# Lecture Notes: Reshaping a Helical Minibinder, One Variant at a Time

The target is an Fe-S cluster protein from Gemmatimonadota.

Target sequence: MTVPYSTAIAEHFRRPRNYGPLPNATANAEGVNPLCGDRVRVAILVDADGAIADARFTANACAICVASASLLTERLRGMSRDDASRLTDEDALMMLGGGVPAARKRCGTLPVEALRRAVRSLDQAEDGRGRA

Starting binder sequence: SDSDRDLRYLRLLYRDAKEEYRDARNGLVTREEFISYFEFFRQEVLEMVRESSDDEDPEERRELIQKILALIAMFERFFADED

The two are predicted to dock like this:
Amino acid sequence: MTVPYSTAIAEHFRRPRNYGPLPNATANAEGVNPLCGDRVRVAILVDADGAIADARFTANACAICVASASLLTERLRGMSRDDASRLTDEDALMMLGGGVPAARKRCGTLPVEALRRAVRSLDQAEDGRGRA
Amino acid sequence: SDSDRDLRYLRLLYRDAKEEYRDARNGLVTREEFISYFEFFRQEVLEMVRESSDDEDPEERRELIQKILALIAMFERFFADED
């Protein structure tokens, strides 16, 4: 039996943290689920030390996707970009409480997929053979 | 503004509820999962009604609220012996 929608999911859906554009973003990317049309854009500001100083998102998506992006962007603040690049789909699902219905798992992982795309785009722009 | 954020929330709530109902009808979520969703949805509807004000409600907001309230009846019918 999956865990019911938690109070945290409802709260983060109703009042998402870090919702909105980030005009001075170092990197951003969009995740799209073509099957249901969910869209989320994650934007990050990475400082000179490689830490995420700010993270924001916008979304037109289901409650689980919005809550996932809200929880993700809270966790990203102060995290190194290297650590952020290693966040997994399972990490995202665990932030939601681990009981996401099978039909909704893609909703839960779409924000972390967008994040990894954003970090990859930054790594490609800084590629100097080896280290950033 | 708060009014624009509220409309965004209501549009997403309506979209989310319709999709969840469709998935339940198509067997993509279990009855227990849909009951759990319905508990969540009822709480969102209660919050929506508590925040309503006739003088401050644009026509789109009122229409969305009516559509969302109609989903309550549809969800209840899904579980009743009236099927």
């Amino acid at each position: 039996m999956t865990v019911p929608y938690s109070t945290a999911i409802a709260e983060h859906f109703r009042r998402p943290r870090n919702y909105g554009p980030l005009p001075n973003a170092t990197a951003n990317a969009e995740g799209v689920n073509p099957l249901c049309g969910d869209r989320v854009r994650v934007a990050i500001l990475v400082d000179a030390d490689g830490a995420i100083a700010d993270a924001r998102f916008t979304a037109n998506a289901c409650a689980i996707c919005v809550a996932s992006a809200s929880l993700l962007t809270e966790r990203l603040r102060g995290m190194s970009r290297d650590d952020a690049s290693r966040l997994t789909d399972e990490d995202a699902l665990m932030m939601l409480g681990g009981g996401v219905p099978a039909a909704r798992k893609r909703c839960g992982t779409l924000p972390v997929e967008a994040l990894r795309r954003a970090v990859r785009s930054l790594d490609q722009a800084e590629d100097g053979r080896g280290r950033a | 503004s708060d009014s624009d954020r509220d409309l965004r929330y209501l549009r997403l709530l309506y979209r989310d509820a319709k999709e969840e109902y469709r998935d339940a009808r198509n067997g993509l979520v279990t009855r227990e999962e849909f009951i759990s969703y319905f508990e969540f949805f009822r709480q969102e509807v209660l919050e929506m009604v508590r925040e309503s004000s006739d003088d401050e409600d644009p026509e789109e907001r009122r229409e969305l609220i009516q559509k969302i309230l109609a989903l309550i009846a549809m969800f209840e019918r899904f579980f009743a012996d009236e099927d």

Every structure and binding outcome below was computed; none was measured in a laboratory.

## 1. Met48 to Val

The starting design was the first parent, meaning the best design so far. The swap was Met48 to Val, in the binder's helix 2, where Met48 had no steady contact with the target.

With Val48 in place, the binder was predicted to outbind the parent, so the swap was carried forward. Val48 touched nothing on the target either. Elsewhere, the binder's Glu33 gained an H-bond to the backbone of the target's Ala102, and the binder's Phe40 reached the target's Ala63. Any benefit was probably indirect, and the contacts do not show how it arose.

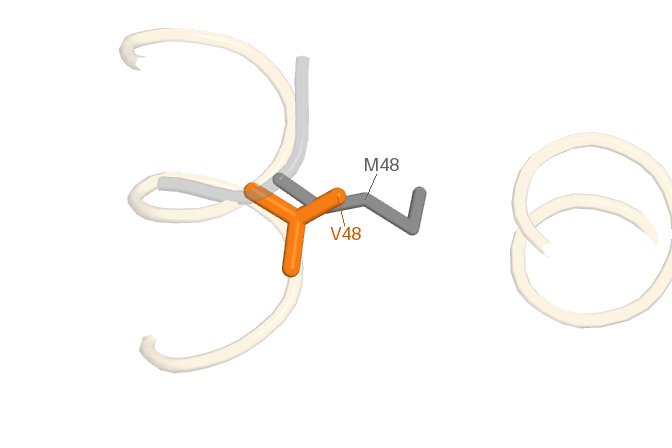
Met48 to Val, with the old side chain in gray and the new one in orange; no target residue (blue) is close enough to be drawn. Throughout, dashed lines are the polar contacts of just the one model drawn; a bond that most other predictions lack is treated as absent in the text.

## 2. Leu12 to Tyr

Leu12 sat in helix 1 of the binder, packed against the target's Phe13 and Asn60. The swap to Tyr brought in a larger side chain with a ring and a hydroxyl.

Given this swap, the binder was predicted to bind the target far worse, and the parent stayed. The model could not settle on a reliable placement, so no new contacts can be read. The added bulk may not have fitted where Leu12 had packed.

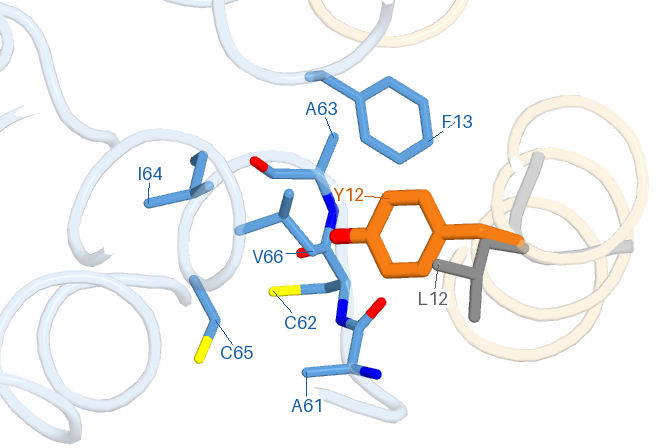
Leu12 to Tyr, laid onto the earlier design's pose, with target residues Phe13, Ala61, Cys62, Ala63, Ile64, Cys65 and Val66.

## 3. Leu12 to Val, Arg15 to Lys, Phe40 to Leu

Leu12 packed on the target's Phe13 and Asn60. The binder's Arg15 formed a salt bridge with the target's Asp38, an H-bond to the backbone of Cys36 and packing on Ala61. Phe40, in helix 2, lay against the target's Tyr5, Ala10, Phe13 and Ala63.

The variant looked like a much weaker binder than the parent, by prediction, and was dropped. Its placement was too uncertain to show what the new residues touched. Lys15 kept the positive charge, so lost packing at 12 and 40 is one possible reason, though the swaps cannot be separated.

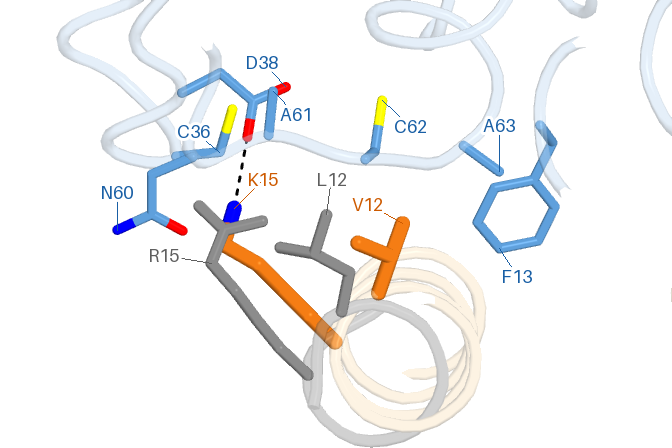
Arg15 to Lys and Leu12 to Val, with target residues Phe13, Cys36, Asp38, Asn60, Ala61, Cys62 and Ala63.

## 4. Arg8 to Ile, Tyr9 to Trp, Phe40 to Met

Arg8 and Tyr9 were neighbors in helix 1: Arg8 packed on the target's Tyr19, and Tyr9 on its Phe13 and Arg14. Phe40 still covered the target's Tyr5, Ala10, Phe13 and Ala63.

Owing to these swaps, the complex was predicted to weaken greatly, and the parent was kept. No trustworthy arrangement emerged. Met40 is nonpolar but has no ring, which may have cost packing against the target's aromatic residues; the other two swaps could be equally to blame.

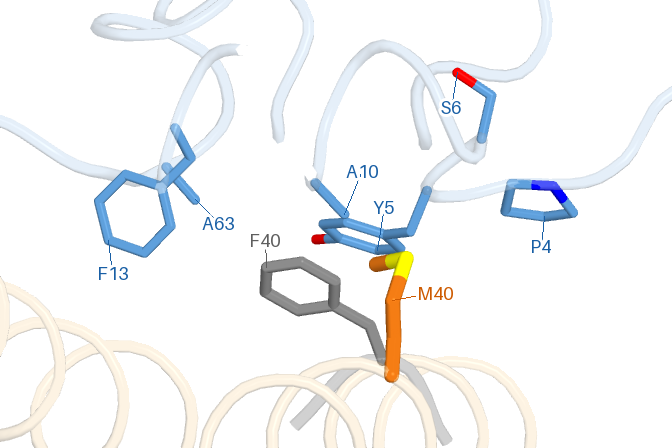
Phe40 to Met, laid onto the earlier design's pose, with target residues Pro4, Tyr5, Ser6, Ala10, Phe13 and Ala63.

## 5. Arg15 to Phe, Ser36 to Gly, Glu44 to Lys

Arg15 made its salt bridge with the target's Asp38, along with its Cys36 and Ala61 contacts. In helix 2, Ser36 packed on the target's Pro4, and Glu44 formed a salt bridge with the target's Arg14.

Together the swaps were predicted to render the binder far less potent, and none was kept. The modelled complex was too unsettled for its contacts to be read. Lys44 would have set a positive charge near the target's Arg14, a likely source of repulsion, but the trial does not isolate it.

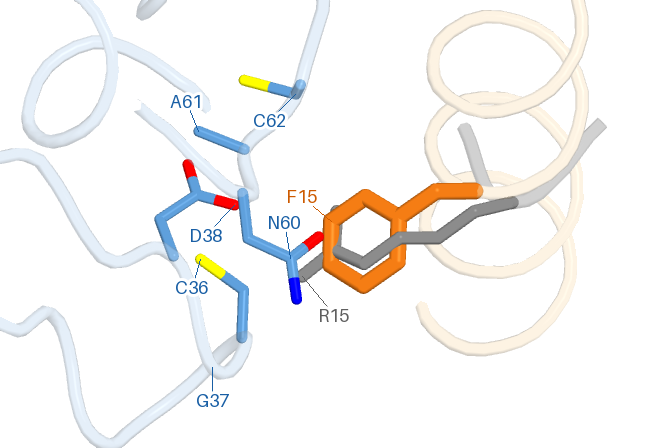
Arg15 to Phe, with target residues Cys36, Gly37, Asp38, Asn60, Ala61 and Cys62.

## 6. Glu20 to Asp, Glu33 to Phe, Glu51 to Asp

Glu20, in helix 1, made a salt bridge with the target's Arg104. In helix 2, Glu33 packed on the target's Pro101 and H-bonded to the backbone of Ala102, while Glu51 paired with the target's Arg15.

With all three in place, the binder was predicted to fall far below the parent, which remained. Asp20 kept its salt bridge, and Phe33 packed on the target's Tyr5 and Pro101. Asp51 made no steady contact, perhaps because its side chain is shorter. The binder's Leu13 also lost the target's Phe13, and Phe40 lost Ala63.

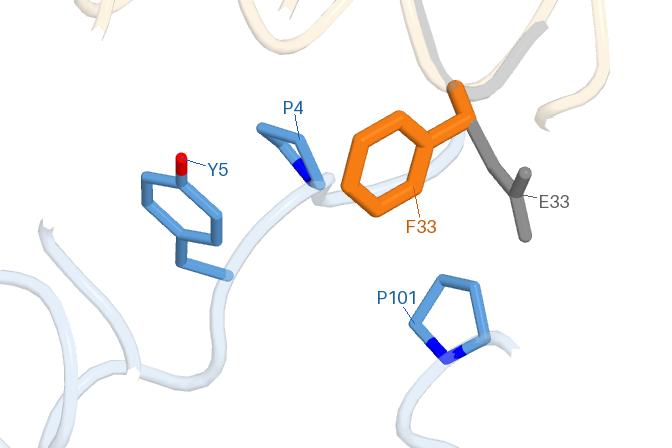
Glu33 to Phe, with the old binder laid onto the new pose and target residues Pro4, Tyr5 and Pro101.

## 7. Asp23 to Glu, Ser36 to Val, Tyr37 to Ile

Asp23, in helix 1, formed a salt bridge with the target's Arg104. Ser36 and Tyr37, in helix 2, packed on the target's Pro4 and Tyr5 respectively.

Given these swaps, the binder was expected to bind the target far worse, and the parent stood. The prediction gave no dependable view of the new contacts. Glu23 preserved the negative charge, so the loss of the ring at 37 is a more natural suspect, though unproven.

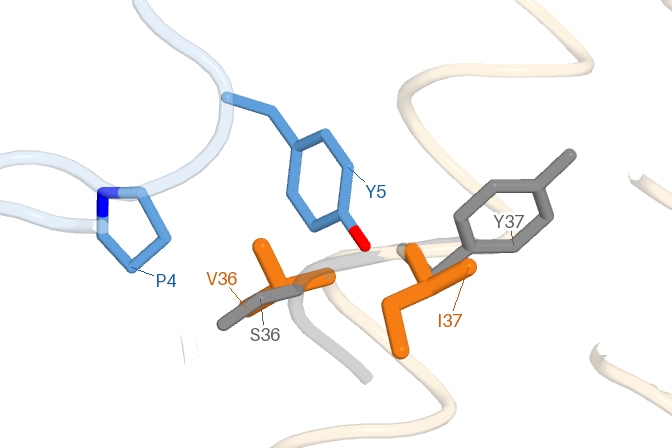
Ser36 to Val and Tyr37 to Ile, laid onto the earlier design's pose, with target residues Pro4 and Tyr5.

## 8. Tyr9 to Gly, Leu12 to Ala, Arg15 to Gln

All three positions lie in helix 1. Tyr9 packed on the target's Phe13 and Arg14, Leu12 on its Phe13 and Asn60, and Arg15 held Asp38, Cys36 and Ala61.

The variant looked like a worse binder than the parent, by prediction, and was not adopted. Gly9 made only slight contact with the target's Phe13, and Ala12 moved to Ala63. Gln15 kept H-bonds to Asp38 and the Cys36 backbone. The binder's Asp16 gained Tyr5 and Arg104, but Asp23 lost Arg104 and Glu33 lost Pro101 and Ala102. Smaller side chains at 9 and 12 probably left less packing.

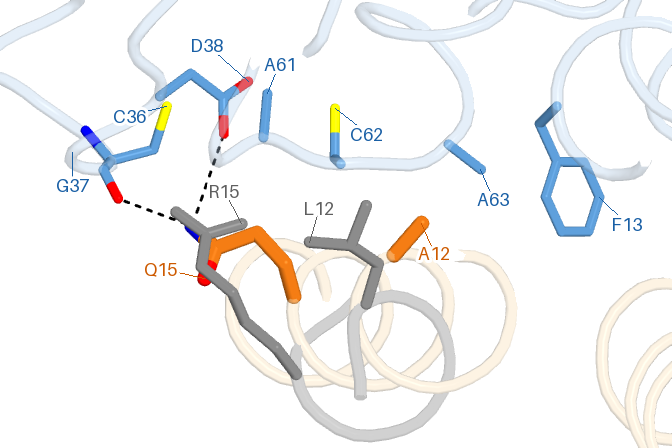
Arg15 to Gln and Leu12 to Ala, with target residues Phe13, Cys36, Gly37, Asp38, Ala61, Cys62 and Ala63.

## 9. Tyr9 to Asn, Arg15 to Thr, Glu33 to Ala

Tyr9 packed on the target's Phe13 and Arg14, Arg15 engaged Asp38, Cys36 and Ala61, and Glu33 touched Pro101 and the Ala102 backbone.

Owing to the three swaps, the complex was predicted to weaken severely, and the parent carried on. The new side chains had no placement firm enough to interpret. Asn9 has no aromatic ring to lay against Phe13, which may have contributed.

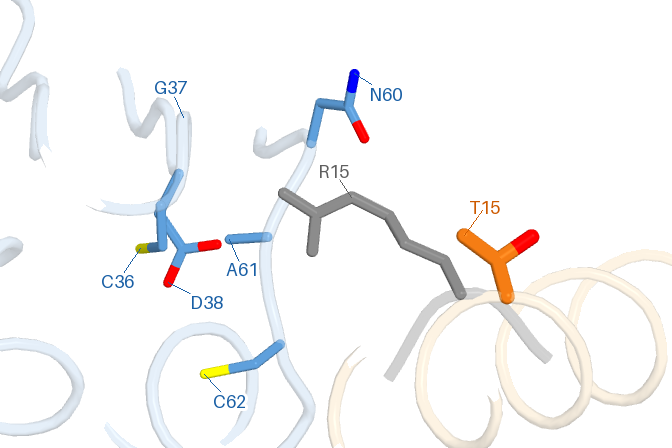
Arg15 to Thr, with target residues Cys36, Gly37, Asp38, Asn60, Ala61 and Cys62.

## 10. Glu33 to Leu, Tyr37 to Ile, Phe40 to Leu

These swaps all fell in helix 2. Glu33 met the target's Pro101 and Ala102, Tyr37 packed on Tyr5, and Phe40 covered Tyr5, Ala10, Phe13 and Ala63.

The combination was predicted to render the binder far less potent, so the parent was unchanged. Once more, the modelled interface was too uncertain to read. Two aromatic rings were lost near the target's Tyr5, a plausible but unisolated cause.

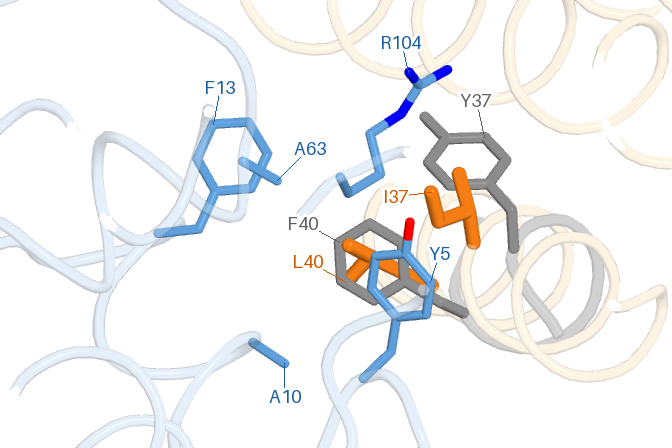
Phe40 to Leu and Tyr37 to Ile, laid onto the earlier design's pose, with target residues Tyr5, Ala10, Phe13, Ala63 and Arg104.

## 11. Leu12 to Asn, Glu20 to Ala, Phe40 to Tyr

Leu12 packed on the target's Phe13 and Asn60, Glu20 formed a salt bridge with Arg104, and Phe40 lay on Tyr5, Ala10, Phe13 and Ala63.

With these swaps in place, the binder was predicted to outbind the parent, and all three were carried forward. The binder shifted on the target. Asn12 packed on Phe13 and Val66 and H-bonded to the Ala61 backbone, which its polar side chain may explain. Ala20 touched nothing steadily, and Tyr40 packed on Pro4 and Tyr5. The binder's Asp16 gained Tyr5 and Glu19 gained Cys36, while Arg15 lost its salt bridge with Asp38 and Glu33 lost Pro101 and Ala102.

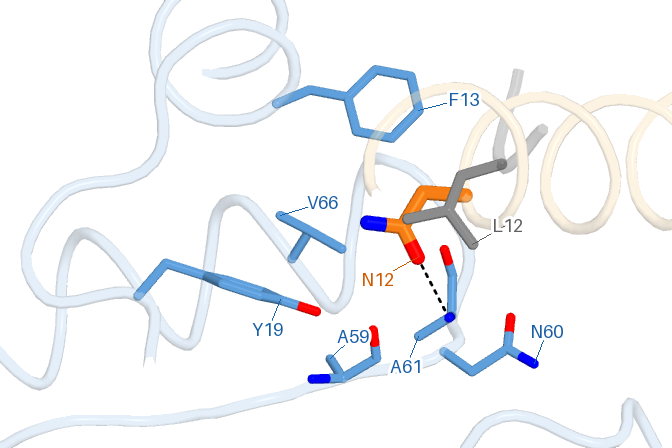
Leu12 to Asn, with target residues Phe13, Tyr19, Ala59, Asn60, Ala61 and Val66.

## 12. Arg15 to Val, Glu19 to Gln, Asp55 to Ile

In the new parent, Arg15 H-bonded to the target's Cys36 backbone and packed on Ala61. Glu19 packed on Cys36 and Cys62 and paired with Arg104, but its negative charge sat close to the target's Asp38. Asp55, in a loop, had no steady contact.

Given these swaps, the binder was predicted to bind the target better, and all three were kept. Val15 packed on Asn60 and Ala61. Gln19 held its packing and H-bonded to both Asp38 and Arg104; being neutral, it probably eased the repulsion from Asp38. Ile55 touched nothing steadily. The binder's Arg8 gained H-bonds to the backbone of Phe13 and Arg14, plus packing on Pro16.

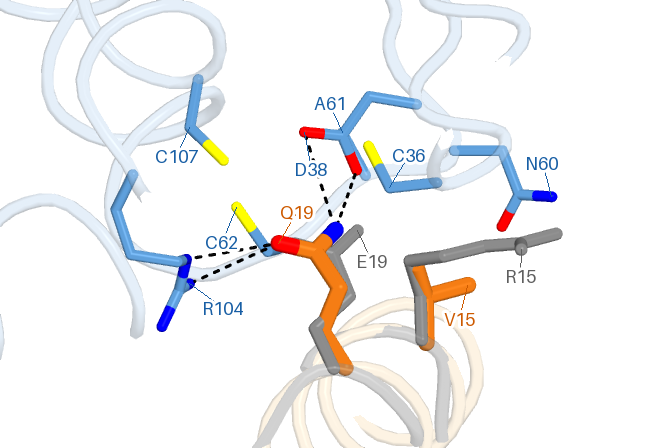
Glu19 to Gln and Arg15 to Val, with target residues Cys36, Asp38, Asn60, Ala61, Cys62, Arg104 and Cys107.

## 13. Glu39 to Ala

Glu39, in helix 2, had no steady contact with the target. The swap removed its charge and most of its side chain.

The variant looked like neither a better nor a worse binder than the parent, by prediction, so the parent stayed. Ala39 also made no steady contact, which fits a position that contributes little to the interface.

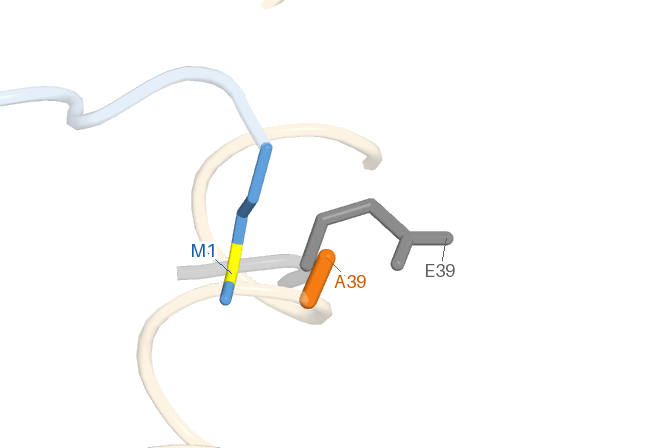
Glu39 to Ala, with target residue Met1.

## 14. Asp6 to Glu, Tyr9 to Phe, Ala20 to Ile

All three lie in helix 1. Only Tyr9 had steady contacts, with the target's Phe13 and Arg14.

Despite these swaps, the complex was predicted to hold about as well as before, and the parent was retained. Phe9 kept both contacts, suggesting that the ring matters more here than the hydroxyl. Ile20 only grazed Tyr5 and Arg104, and Glu6 touched nothing steadily. The binder's Arg8 lost its backbone H-bonds, while Tyr37 gained one to Arg104, so offsetting effects are possible.

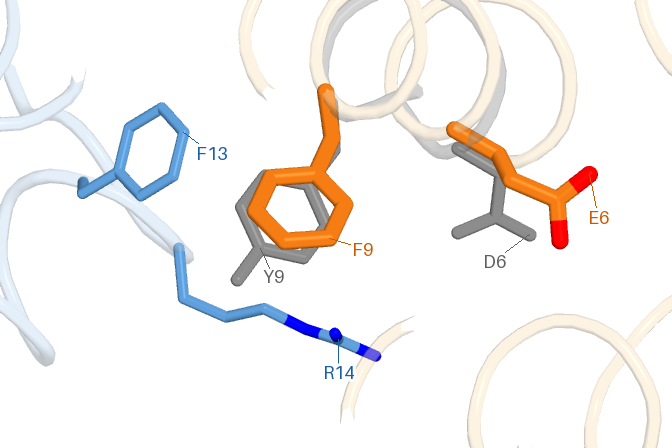
Tyr9 to Phe and Asp6 to Glu, with target residues Phe13 and Arg14.

## 15. Val15 to Phe, Glu33 to Ser, Tyr37 to Phe

Val15 packed on the target's Asn60 and Ala61, Glu33 lightly touched Met1, and Tyr37 packed on Tyr5.

The swaps were predicted to render the binder less potent, and the parent was kept. Phe15 packed on Gly37 as well as Asn60 and Ala61, so lost contact at 15 does not explain the result. Ser33 had no steady contact, and Phe37 made only faint contact with Pro4 and Tyr5. That weaker grip at 37 may have mattered.

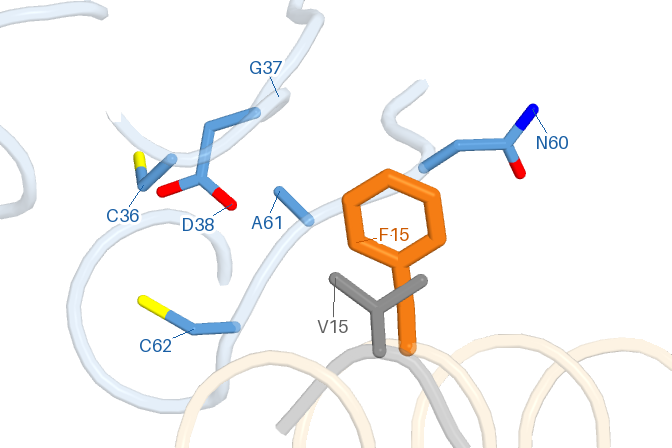
Val15 to Phe, with target residues Cys36, Gly37, Asp38, Asn60, Ala61 and Cys62.

## 16. Asp23 to Leu

Asp23 formed a salt bridge with the target's Arg104. Leu cannot carry that charge.

With Leu23 in place, the binder was predicted to match the parent, which therefore stayed. Leu23 packed on Arg104 instead. In the parent, the binder's Asp16 and Gln19 also bonded to Arg104, which may be why this salt bridge could be spared.

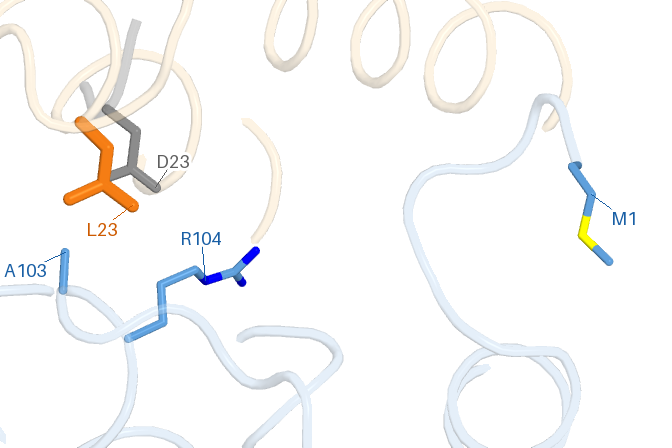
Asp23 to Leu, with target residues Met1, Ala103 and Arg104.

## 17. Leu13 to Ile

Leu13, in helix 1, packed on the target's Phe13. Ile is equally nonpolar and similar in size, but branches differently.

Given this swap, the binder was predicted to bind the target worse, and Leu13 was retained. Ile13 still packed on Phe13. The binder's Tyr40 gained contact with Phe13 while Asp16 lost it, an exchange that does not clearly explain the drop. The shape of the side chain may matter here.

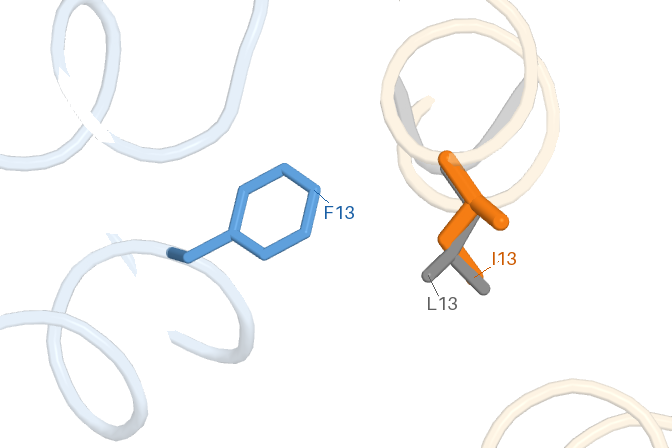
Leu13 to Ile, with target residue Phe13.

## 18. Arg11 to Leu, Glu33 to Leu, Glu44 to Arg

Each old residue made only slight contact: Arg11 with the target's Asn60, Glu33 with Met1, and Glu44 with Arg14.

The variant looked like a far worse binder than the parent, by prediction, and was set aside. No reliable contacts could be assigned. Arg44 would have placed like charge near the target's Arg14, one possible cause among the three swaps.

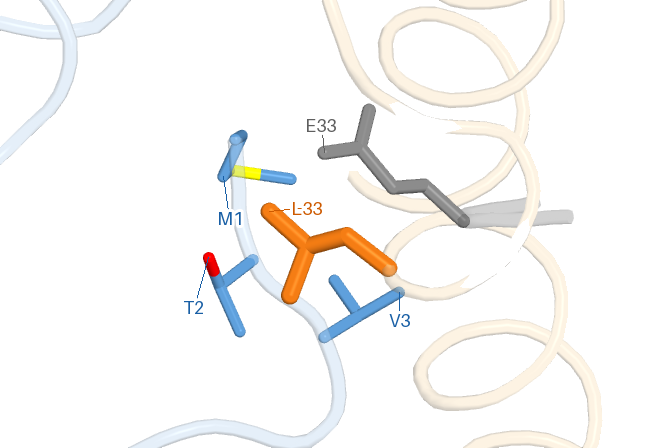
Glu33 to Leu, laid onto the earlier design's pose, with target residues Met1, Thr2 and Val3.

## The design that came through

The overall best was the variant from trial 12, predicted to bind far better than the starting design. It carries Leu12 to Asn, Arg15 to Val, Glu19 to Gln, Glu20 to Ala, Phe40 to Tyr, Met48 to Val and Asp55 to Ile.

Final binder sequence: SDSDRDLRYLRNLYVDAKQAYRDARNGLVTREEFISYFEYFRQEVLEVVRESSDIEDPEERRELIQKILALIAMFERFFADED

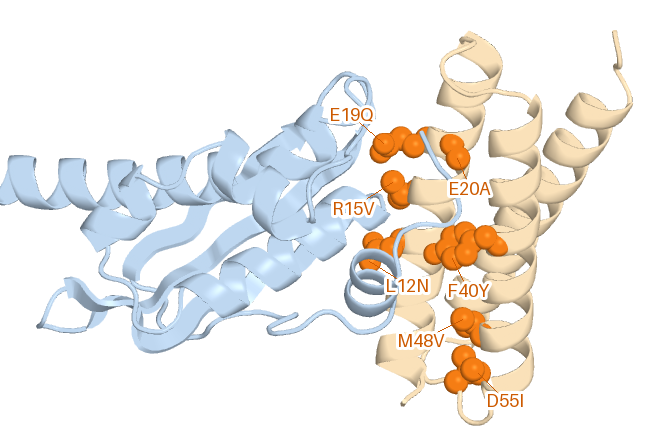
The whole final complex, with the target in pale blue, the binder in pale orange and the side chains that differ from the start as orange spheres.

## What this target wants from a binder

The predictions favor a helix 1 that presents mixed chemistry. Position 9 wants an aromatic ring: Phe matched Tyr within a group of swaps, while groups containing Trp, Gly or Asn did worse. Position 13 favors Leu, since Ile alone lowered the prediction. Position 12 did well as Asn, in a group; Tyr alone was much worse. Position 15 did well as a small nonpolar Val, though only alongside other swaps, and a group containing Phe there fell back.

Polar side chains suit the area around the target's Asp38 and Arg104. Gln19 can bond to both without bringing a negative charge close to Asp38. Asp16 reaches Tyr5, Ala63 and Arg104, but was never varied. Asp23 appears replaceable by Leu in the later parent. Arg8 is worth keeping for its contacts with the target's Phe13, Arg14, Pro16 and Tyr19, although its one replacement was tested in a group.

On helix 2, the predictions favor Tyr at 37 and an aromatic residue at 40. Every group with Ile or Phe at 37, or Leu or Met at 40, scored lower, but none isolates either position.

Avoid positive charge at 44, near the target's Arg14, and be wary of replacing Glu33; both warnings rest on grouped swaps. Positions without direct contact can differ too: 39 tolerated Ala, whereas Val48 came with a predicted gain that the contacts do not explain.